The target is Hfq, a bacterial RNA-binding protein. The site spans its N-terminal loop and helix, together with a short helix, strand and loop later in the chain.

Target sequence: MSAEKKQNLQDTFLNSVRKSKTPLTIFLVNGVKLQGVVSWFDNFCVLLRRDGQSQLVYKHAISTIMPAQPVQLYEPSADADD

Starting design, a 73-residue minibinder: SEIERLEKEADELVEIIEELLKNNADKFTPEERSELNWVLIIYRFFKEEFKKNKDLLKEFIEESKETLKEILN

Computed backbone of the complex, before any changes:
């Protein structure tokens, strides 16, 4: 009987930063700091891309995420200014 | 106002989660800690949007309550 949780906002956040290509700083629980743009994610993992390199990050390893700038969530057809 | 009341409710949930993570981090599984921590990540990211979107704020509150209920039960 694991999760009956709705993680709609987590998906909304991850899709928003992926589509807008917002640079993120991700702090892991083991003290490692990663930087990059989300290129893909699923229920367990996030794929970060920086300078042609990709890193797979498990969601349970993440402590904090800091976006470099604000990201709009309600404009699915408003990508002209980004 | 209604959105201010909902914002206060969200702030209280976030404070509870912060206290749980500070006081009892070792009592939770890595998955449980991740779920609690993601509530904080989402809250910080969506704070400005919640001011103009009551439905989104209500969804956050419901998701956060379900997360707490599951982990604390």
């Amino acid at each position: 009987m694991s999760a009956e949780k709705k993680q709609n906002l987590q998906d909304t956040f991850l899709n928003s930063v992926r589509k807008s290509k917002t640079p993120l700083t991700i702090f892991l629980v083991n003290g490692v700091k990663l930087q990059g743009v989300v290129s893909w994610f699923d229920n367990f993992c996030v794929l970060l891309r920086r300078d042609g390199q990709s890193q797979l990050v498990y969601k349970h390893a993440i402590s904090t995420i800091m976006p470099a700038q604000p990201v709009q969530l309600y404009e699915p057809s408003a990508d002209a200014d980004d | 106002s209604e959105i201010e009341r909902l914002e206060k409710e969200a702030d209280e949930l976030v404070e509870i989660i912060e206290e749980l993570l500070k006081n009892n981090a070792d009592k939770f599984t890595p998955e449980e800690r991740s779920e609690l921590n993601w509530v904080l990540i989402i809250y910080r990211f969506f704070k400005e949007e919640f001011k103009k979107n009551k439905d989104l704020l209500k969804e956050f509150i419901e998701e956060s309550k379900e997360t707490l209920k599951e982990i604390l039960n």

The binder's second helix lies against target residues including Gln10, Phe13 and Ile65, while its third helix meets target Leu9. All structures here are computed, and the binding verdicts are drawn from them rather than measured. Each mutant carries one binder substitution and is compared with the running best, initially the starting design.

Gain, loss or no change from Glu63Asp?

Prediction: A large loss. Glu63, on the binder's third helix, hydrogen-bonds to the backbone of target Asn8 and rests against Leu9. With aspartate, the binder has no reliable placement. The charge is the same but the side chain is one carbon shorter, which suggests that reach matters here.

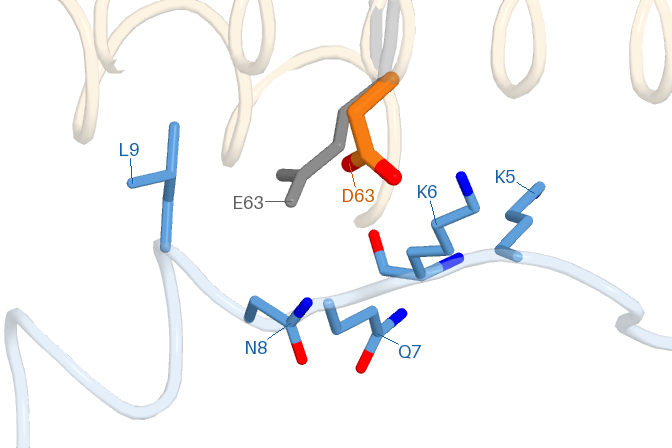
Glu63Asp overlaid on the earlier pose near target Lys5 to Leu9, with the old side chain gray, the new one orange and target residues blue. The close-ups each come from a single predicted structure, whose polar contacts are dashed; the discussion ignores those that don't recur across predictions.

How would you characterise the binding outcome of Ile42Asp?

Prediction: Severely impaired binding. Ile42, on the second helix, sits against target Leu9, Gln10 and Phe13, and the mutant yields no trustworthy complex. Burying a carboxylate in this largely nonpolar patch probably costs too much.

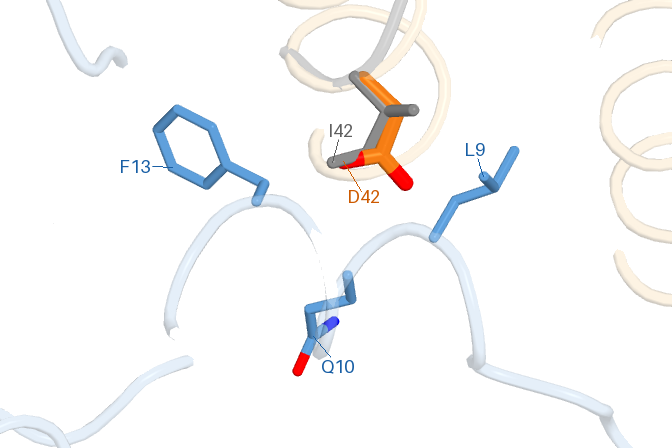
Ile42Asp superimposed on the earlier pose, beside target Leu9, Gln10 and Phe13.

Would Phe45Asp tighten or loosen the grip on the target?

Prediction: Loosen it greatly. One turn along the second helix, Phe45 touches target Phe13, Pro67, Val71 and Leu73. Aspartate leaves the binding arrangement uncertain, plausibly because these hydrophobic neighbours offer nothing to offset its charge.

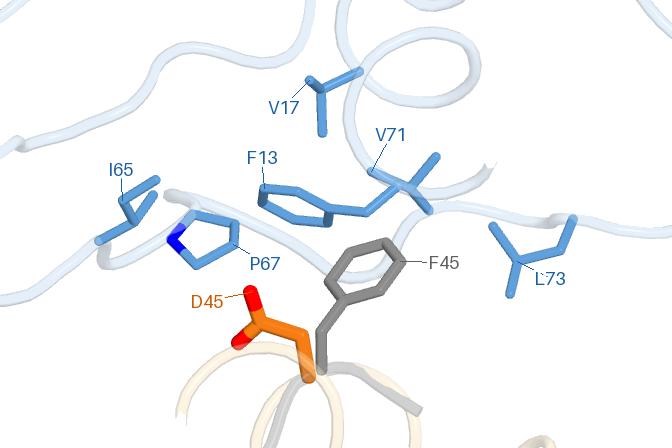
Phe45Asp laid onto the earlier pose, among target Phe13, Pro67, Val71 and Leu73.

Is Phe45Ala a gain, a loss or no change?

Prediction: A large gain, and this mutant becomes the running best. Of the ring's four partners, alanine keeps only target Phe13. Lost contacts alone do not explain the improvement, but a small, nonpolar, helix-friendly residue may let the rest of the helix settle better against Hfq.

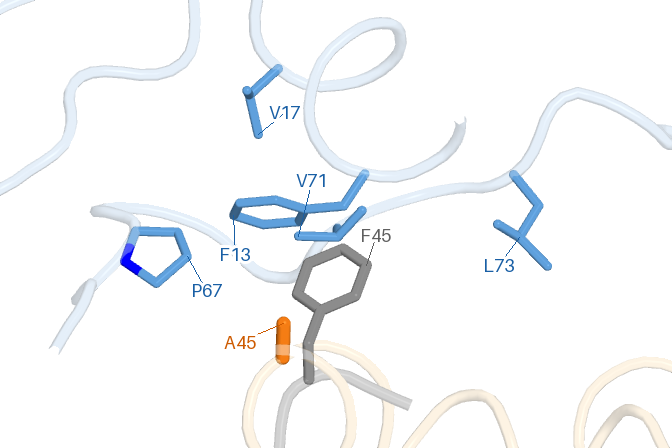
Phe45Ala with target Phe13, Val17, Pro67, Val71 and Leu73.

What is the binding outcome of Lys52Arg?

Prediction: Greatly impaired binding. Lys52, on the second helix, has no consistent partner on the target. Arginine only grazes target Gln72, and the binder shifts position. So slight a contact does not account for so large a setback.

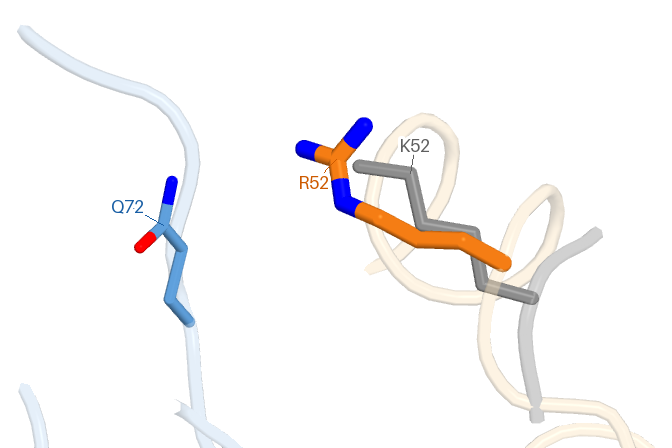
Lys52Arg beside target Gln72.

Does Glu59Gln tighten or loosen the binder's hold?

Prediction: Tighten it, so Gln59 joins Ala45 in the running best. On the third helix, Glu59 touches only target Leu9. Glutamine keeps that contact, adds Lys6 and hydrogen-bonds to the backbone of Gln7, although binder Glu63 gives up its bond to target Asn8. An amide can donate a hydrogen bond where a carboxylate cannot, which may suit this loop.

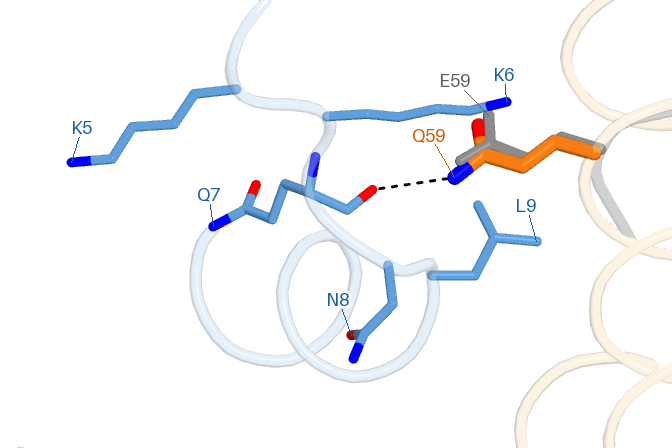
Glu59Gln alongside target Lys5 to Leu9.

Gain, loss or no change from Glu49Ile?

Prediction: Essentially no change, and the substitution is not kept. In the running best, Glu49 on the second helix just brushes target Val71 and Gln72. Isoleucine settles against Val71 and Leu73, but binder Phe46 loses its own contact with Val71, so the effects may cancel.

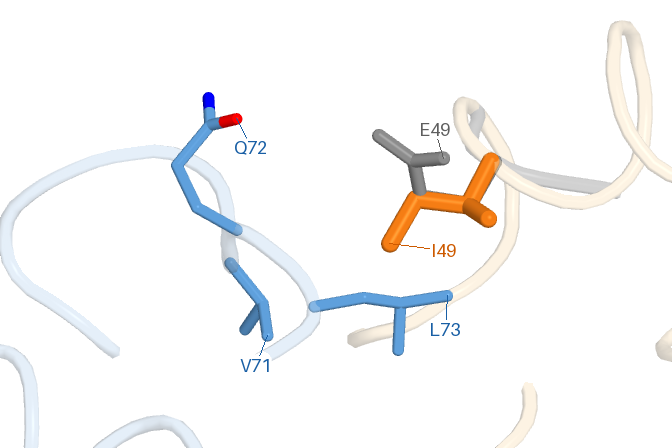
Glu49Ile with target Val71, Gln72 and Leu73.

How does binding fare with Glu49Arg?

Prediction: It is badly impaired. Where glutamate skims target Val71 and Gln72, arginine forms a salt bridge with the target's Asp42, and the binder docks differently. The reversed charge may favor a poorer arrangement, so a new salt bridge need not mean a better interface.

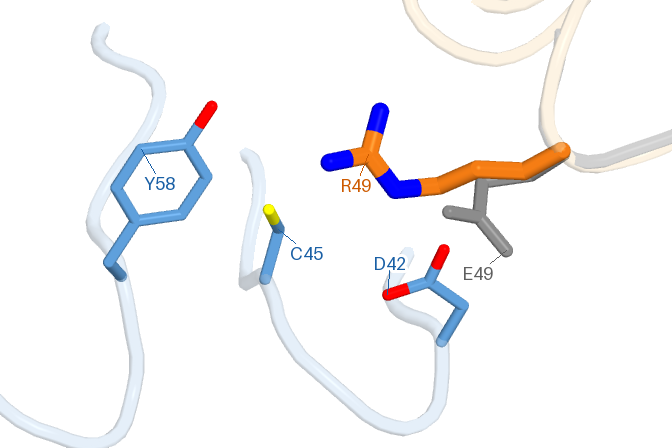
Glu49Arg with the old binder laid onto the new pose, near target Asp42, Cys45 and Tyr58.

Would Ala45Tyr tighten or loosen the grip?

Prediction: Loosen it sharply. Alanine touches only target Phe13, whereas tyrosine also reaches Pro67 and Val71, and binder Phe46 loses Val71. Taken with the phenylalanine and aspartate results, this suggests that position 45 does best when both small and nonpolar.

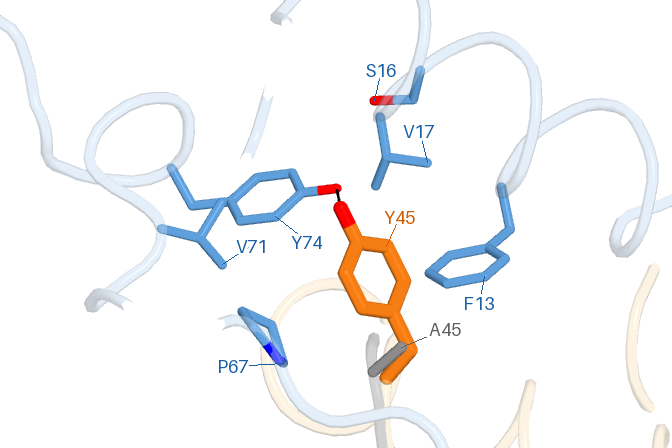
Ala45Tyr among target Phe13, Ser16, Val17, Pro67, Val71 and Tyr74.

Does Glu49Pro bring a gain, a loss or no change?

Prediction: No real change, so Glu49 stays. Light contact with target Val71 and Gln72 becomes light contact with Val71 alone. Proline usually strains a helix, and the contacts do not show why it is tolerated here.

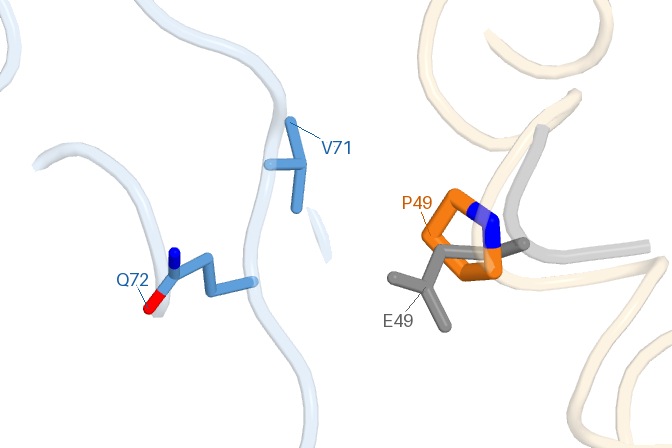
Glu49Pro next to target Val71 and Gln72.

How would you characterise binding after Glu63Ile?

Prediction: Severely impaired. In the running best, Glu63 lies against target Asn8 and Leu9 and hydrogen-bonds to the Leu9 backbone. Isoleucine touches Lys5, Lys6 and Leu9, but its side chain cannot make that bond. The binder shifts, parting its Ile42 from target Gln10 and its Leu56 from target Leu9, and breaking the bond from its Gln59 to target Gln7. Glutamate appears to hold the wider interface in register.

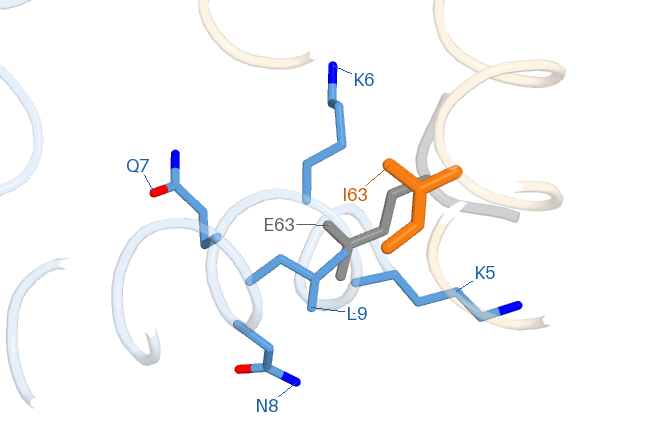
Glu63Ile beside target Lys5 to Leu9.

Would Ile42Leu tighten or loosen the hold on Hfq?

Prediction: Neither, likely, and Ile42 is retained. Leucine meets the same target residues, Leu9, Gln10 and Phe13. Set against the aspartate result, this suggests that hydrophobic bulk matters more here than where the side chain branches.

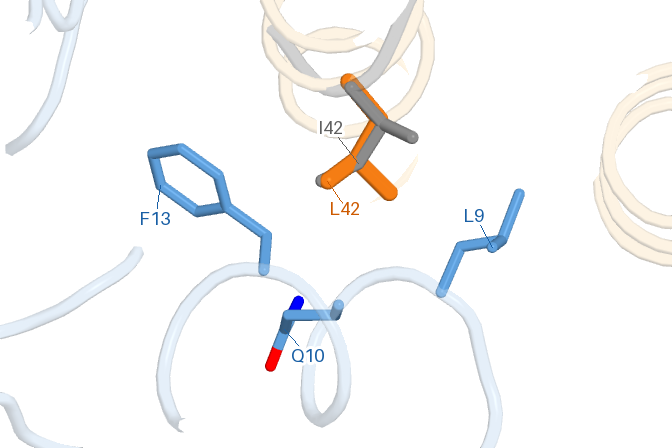
Ile42Leu with target Leu9, Gln10 and Phe13.

Gain, loss or no change from Glu63Phe?

Prediction: A large loss. The ring lies against target Lys6 and Leu9, giving up glutamate's Asn8 contact and backbone hydrogen bond. Binder Leu56 again loses target Leu9, and binder Gln59 its bond to Gln7. Extra nonpolar surface seems unable to replace the polar anchor.

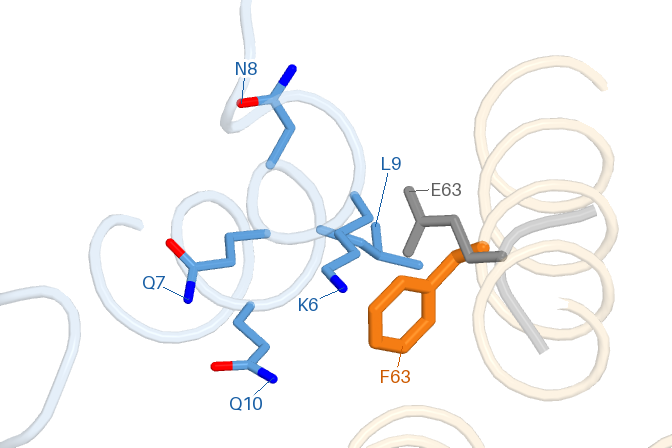
Glu63Phe alongside target Lys6 to Gln10.

What does Asn37Leu do to binding?

Prediction: It leaves binding about unchanged and is not carried forward. Asn37, on the second helix, hydrogen-bonds to the backbone of target Ile62 and Ser63. Leucine simply leans on Ser63, which binder Ile41 now touches too. The added packing may make up for the lost bonds.

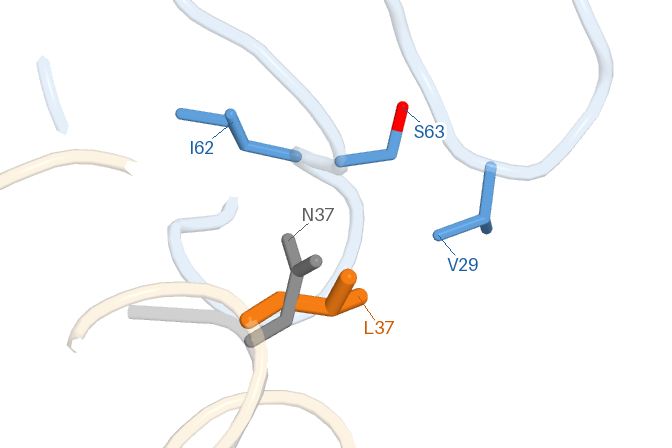
Asn37Leu near target Val29, Ile62 and Ser63.

Is the grip tighter or looser with Leu56Met?

Prediction: Probably neither, so Leu56 remains. Both side chains reach from the third helix to target Leu9 and Leu73, and in the mutant binder Glu49 also meets Leu73. Methionine, nonpolar and similar in size, apparently does the same job.

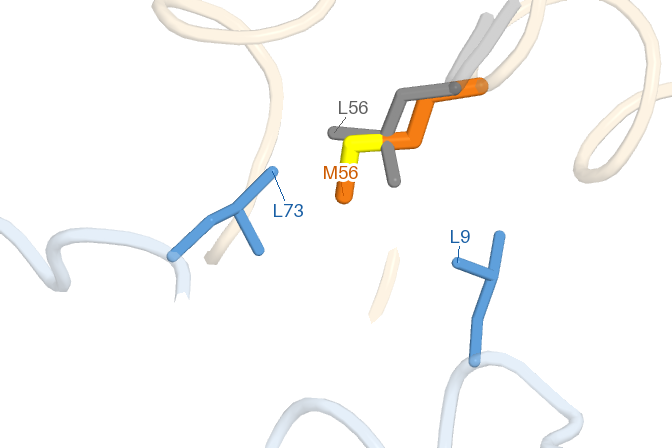
Leu56Met with target Leu9 and Leu73.

Is Gln59Leu a gain, a loss or no change?

Prediction: A loss. Leucine rests on target Gln7 and Leu9 but lacks glutamine's Lys6 contact and its bond to the Gln7 backbone. Binder Glu63 regains a bond to target Asn8, which seems not to compensate. With both glutamate and leucine trailing glutamine, the amide is the likely advantage.

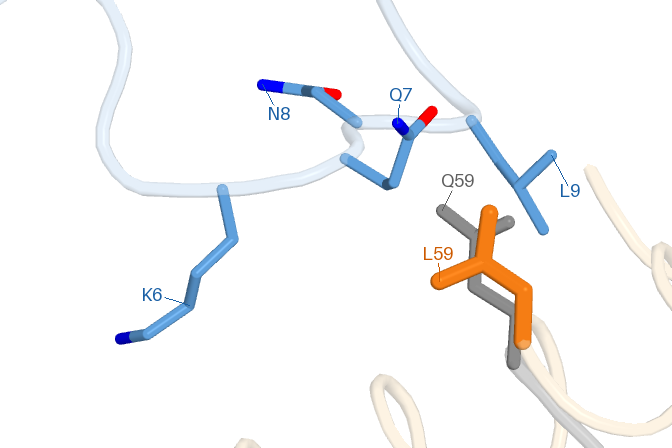
Gln59Leu beside target Lys6 to Leu9.

What is the binding outcome of Glu63Asp with Ala45 and Gln59 in place?

Prediction: Impaired binding, though less drastically than in the starting design. Aspartate scarcely reaches target Leu9, losing the backbone bond and the Asn8 contact, while binder Glu49 picks up target Leu73. Together with the isoleucine and phenylalanine mutants, this implies that position 63 needs both a hydrogen-bond acceptor and the length to deliver it.

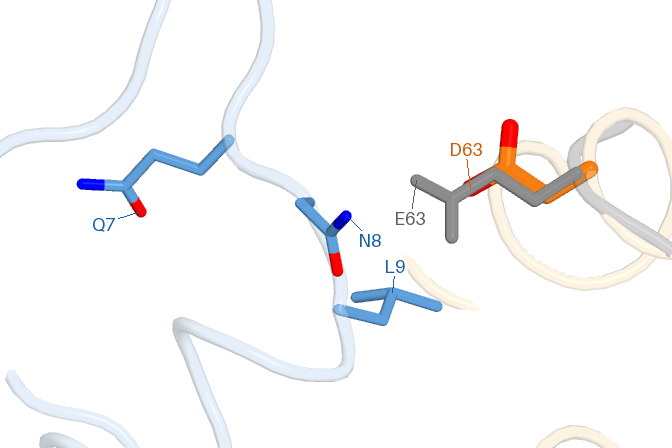
Glu63Asp with target Gln7, Asn8 and Leu9.

The best design overall carries Phe45Ala and Glu59Gln. It is predicted to bind far better than the starting design, and its interface is modelled with confidence.

Final sequence: SEIERLEKEADELVEIIEELLKNNADKFTPEERSELNWVLIIYRAFKEEFKKNKDLLKQFIEESKETLKEILN

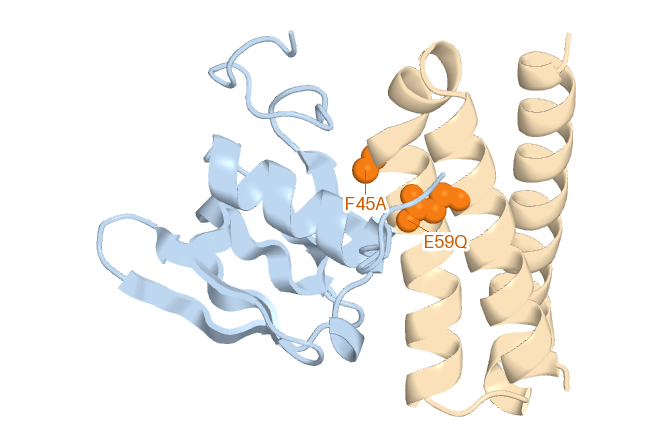
The whole final complex, with Hfq pale blue, the binder pale orange and the side chains from Phe45Ala and Glu59Gln as orange spheres.

What, then, does Hfq want from a binder? The predictions favor a hydrophobic face over target Leu9 and Phe13. Binder Ile42 and Phe46 touch both, and Leu56 and Phe60 close around Leu9. Leucine serves about as well at 42, as does methionine at 56. Nearby, binder Trp38 spans target Gln10, Leu14, Lys59 and Ile65 and bonds to the Lys59 backbone, flanked by binder Ser34 and Ile41. Those three positions, like 46 and 60, go untested, so their roles rest on modelled contacts alone.

Beside this face, the predictions favor a small, nonpolar alanine at binder position 45 and two long polar side chains that bond to the target's N-terminal backbone, glutamine at 59 and glutamate at 63. Position 37 accepts asparagine or leucine, and 49 accepts glutamate, isoleucine or proline. They disfavor aspartate at 42 or 45, aromatic rings at 45, leucine at 59, a shorter or nonpolar residue at 63, and arginine at 49 or 52.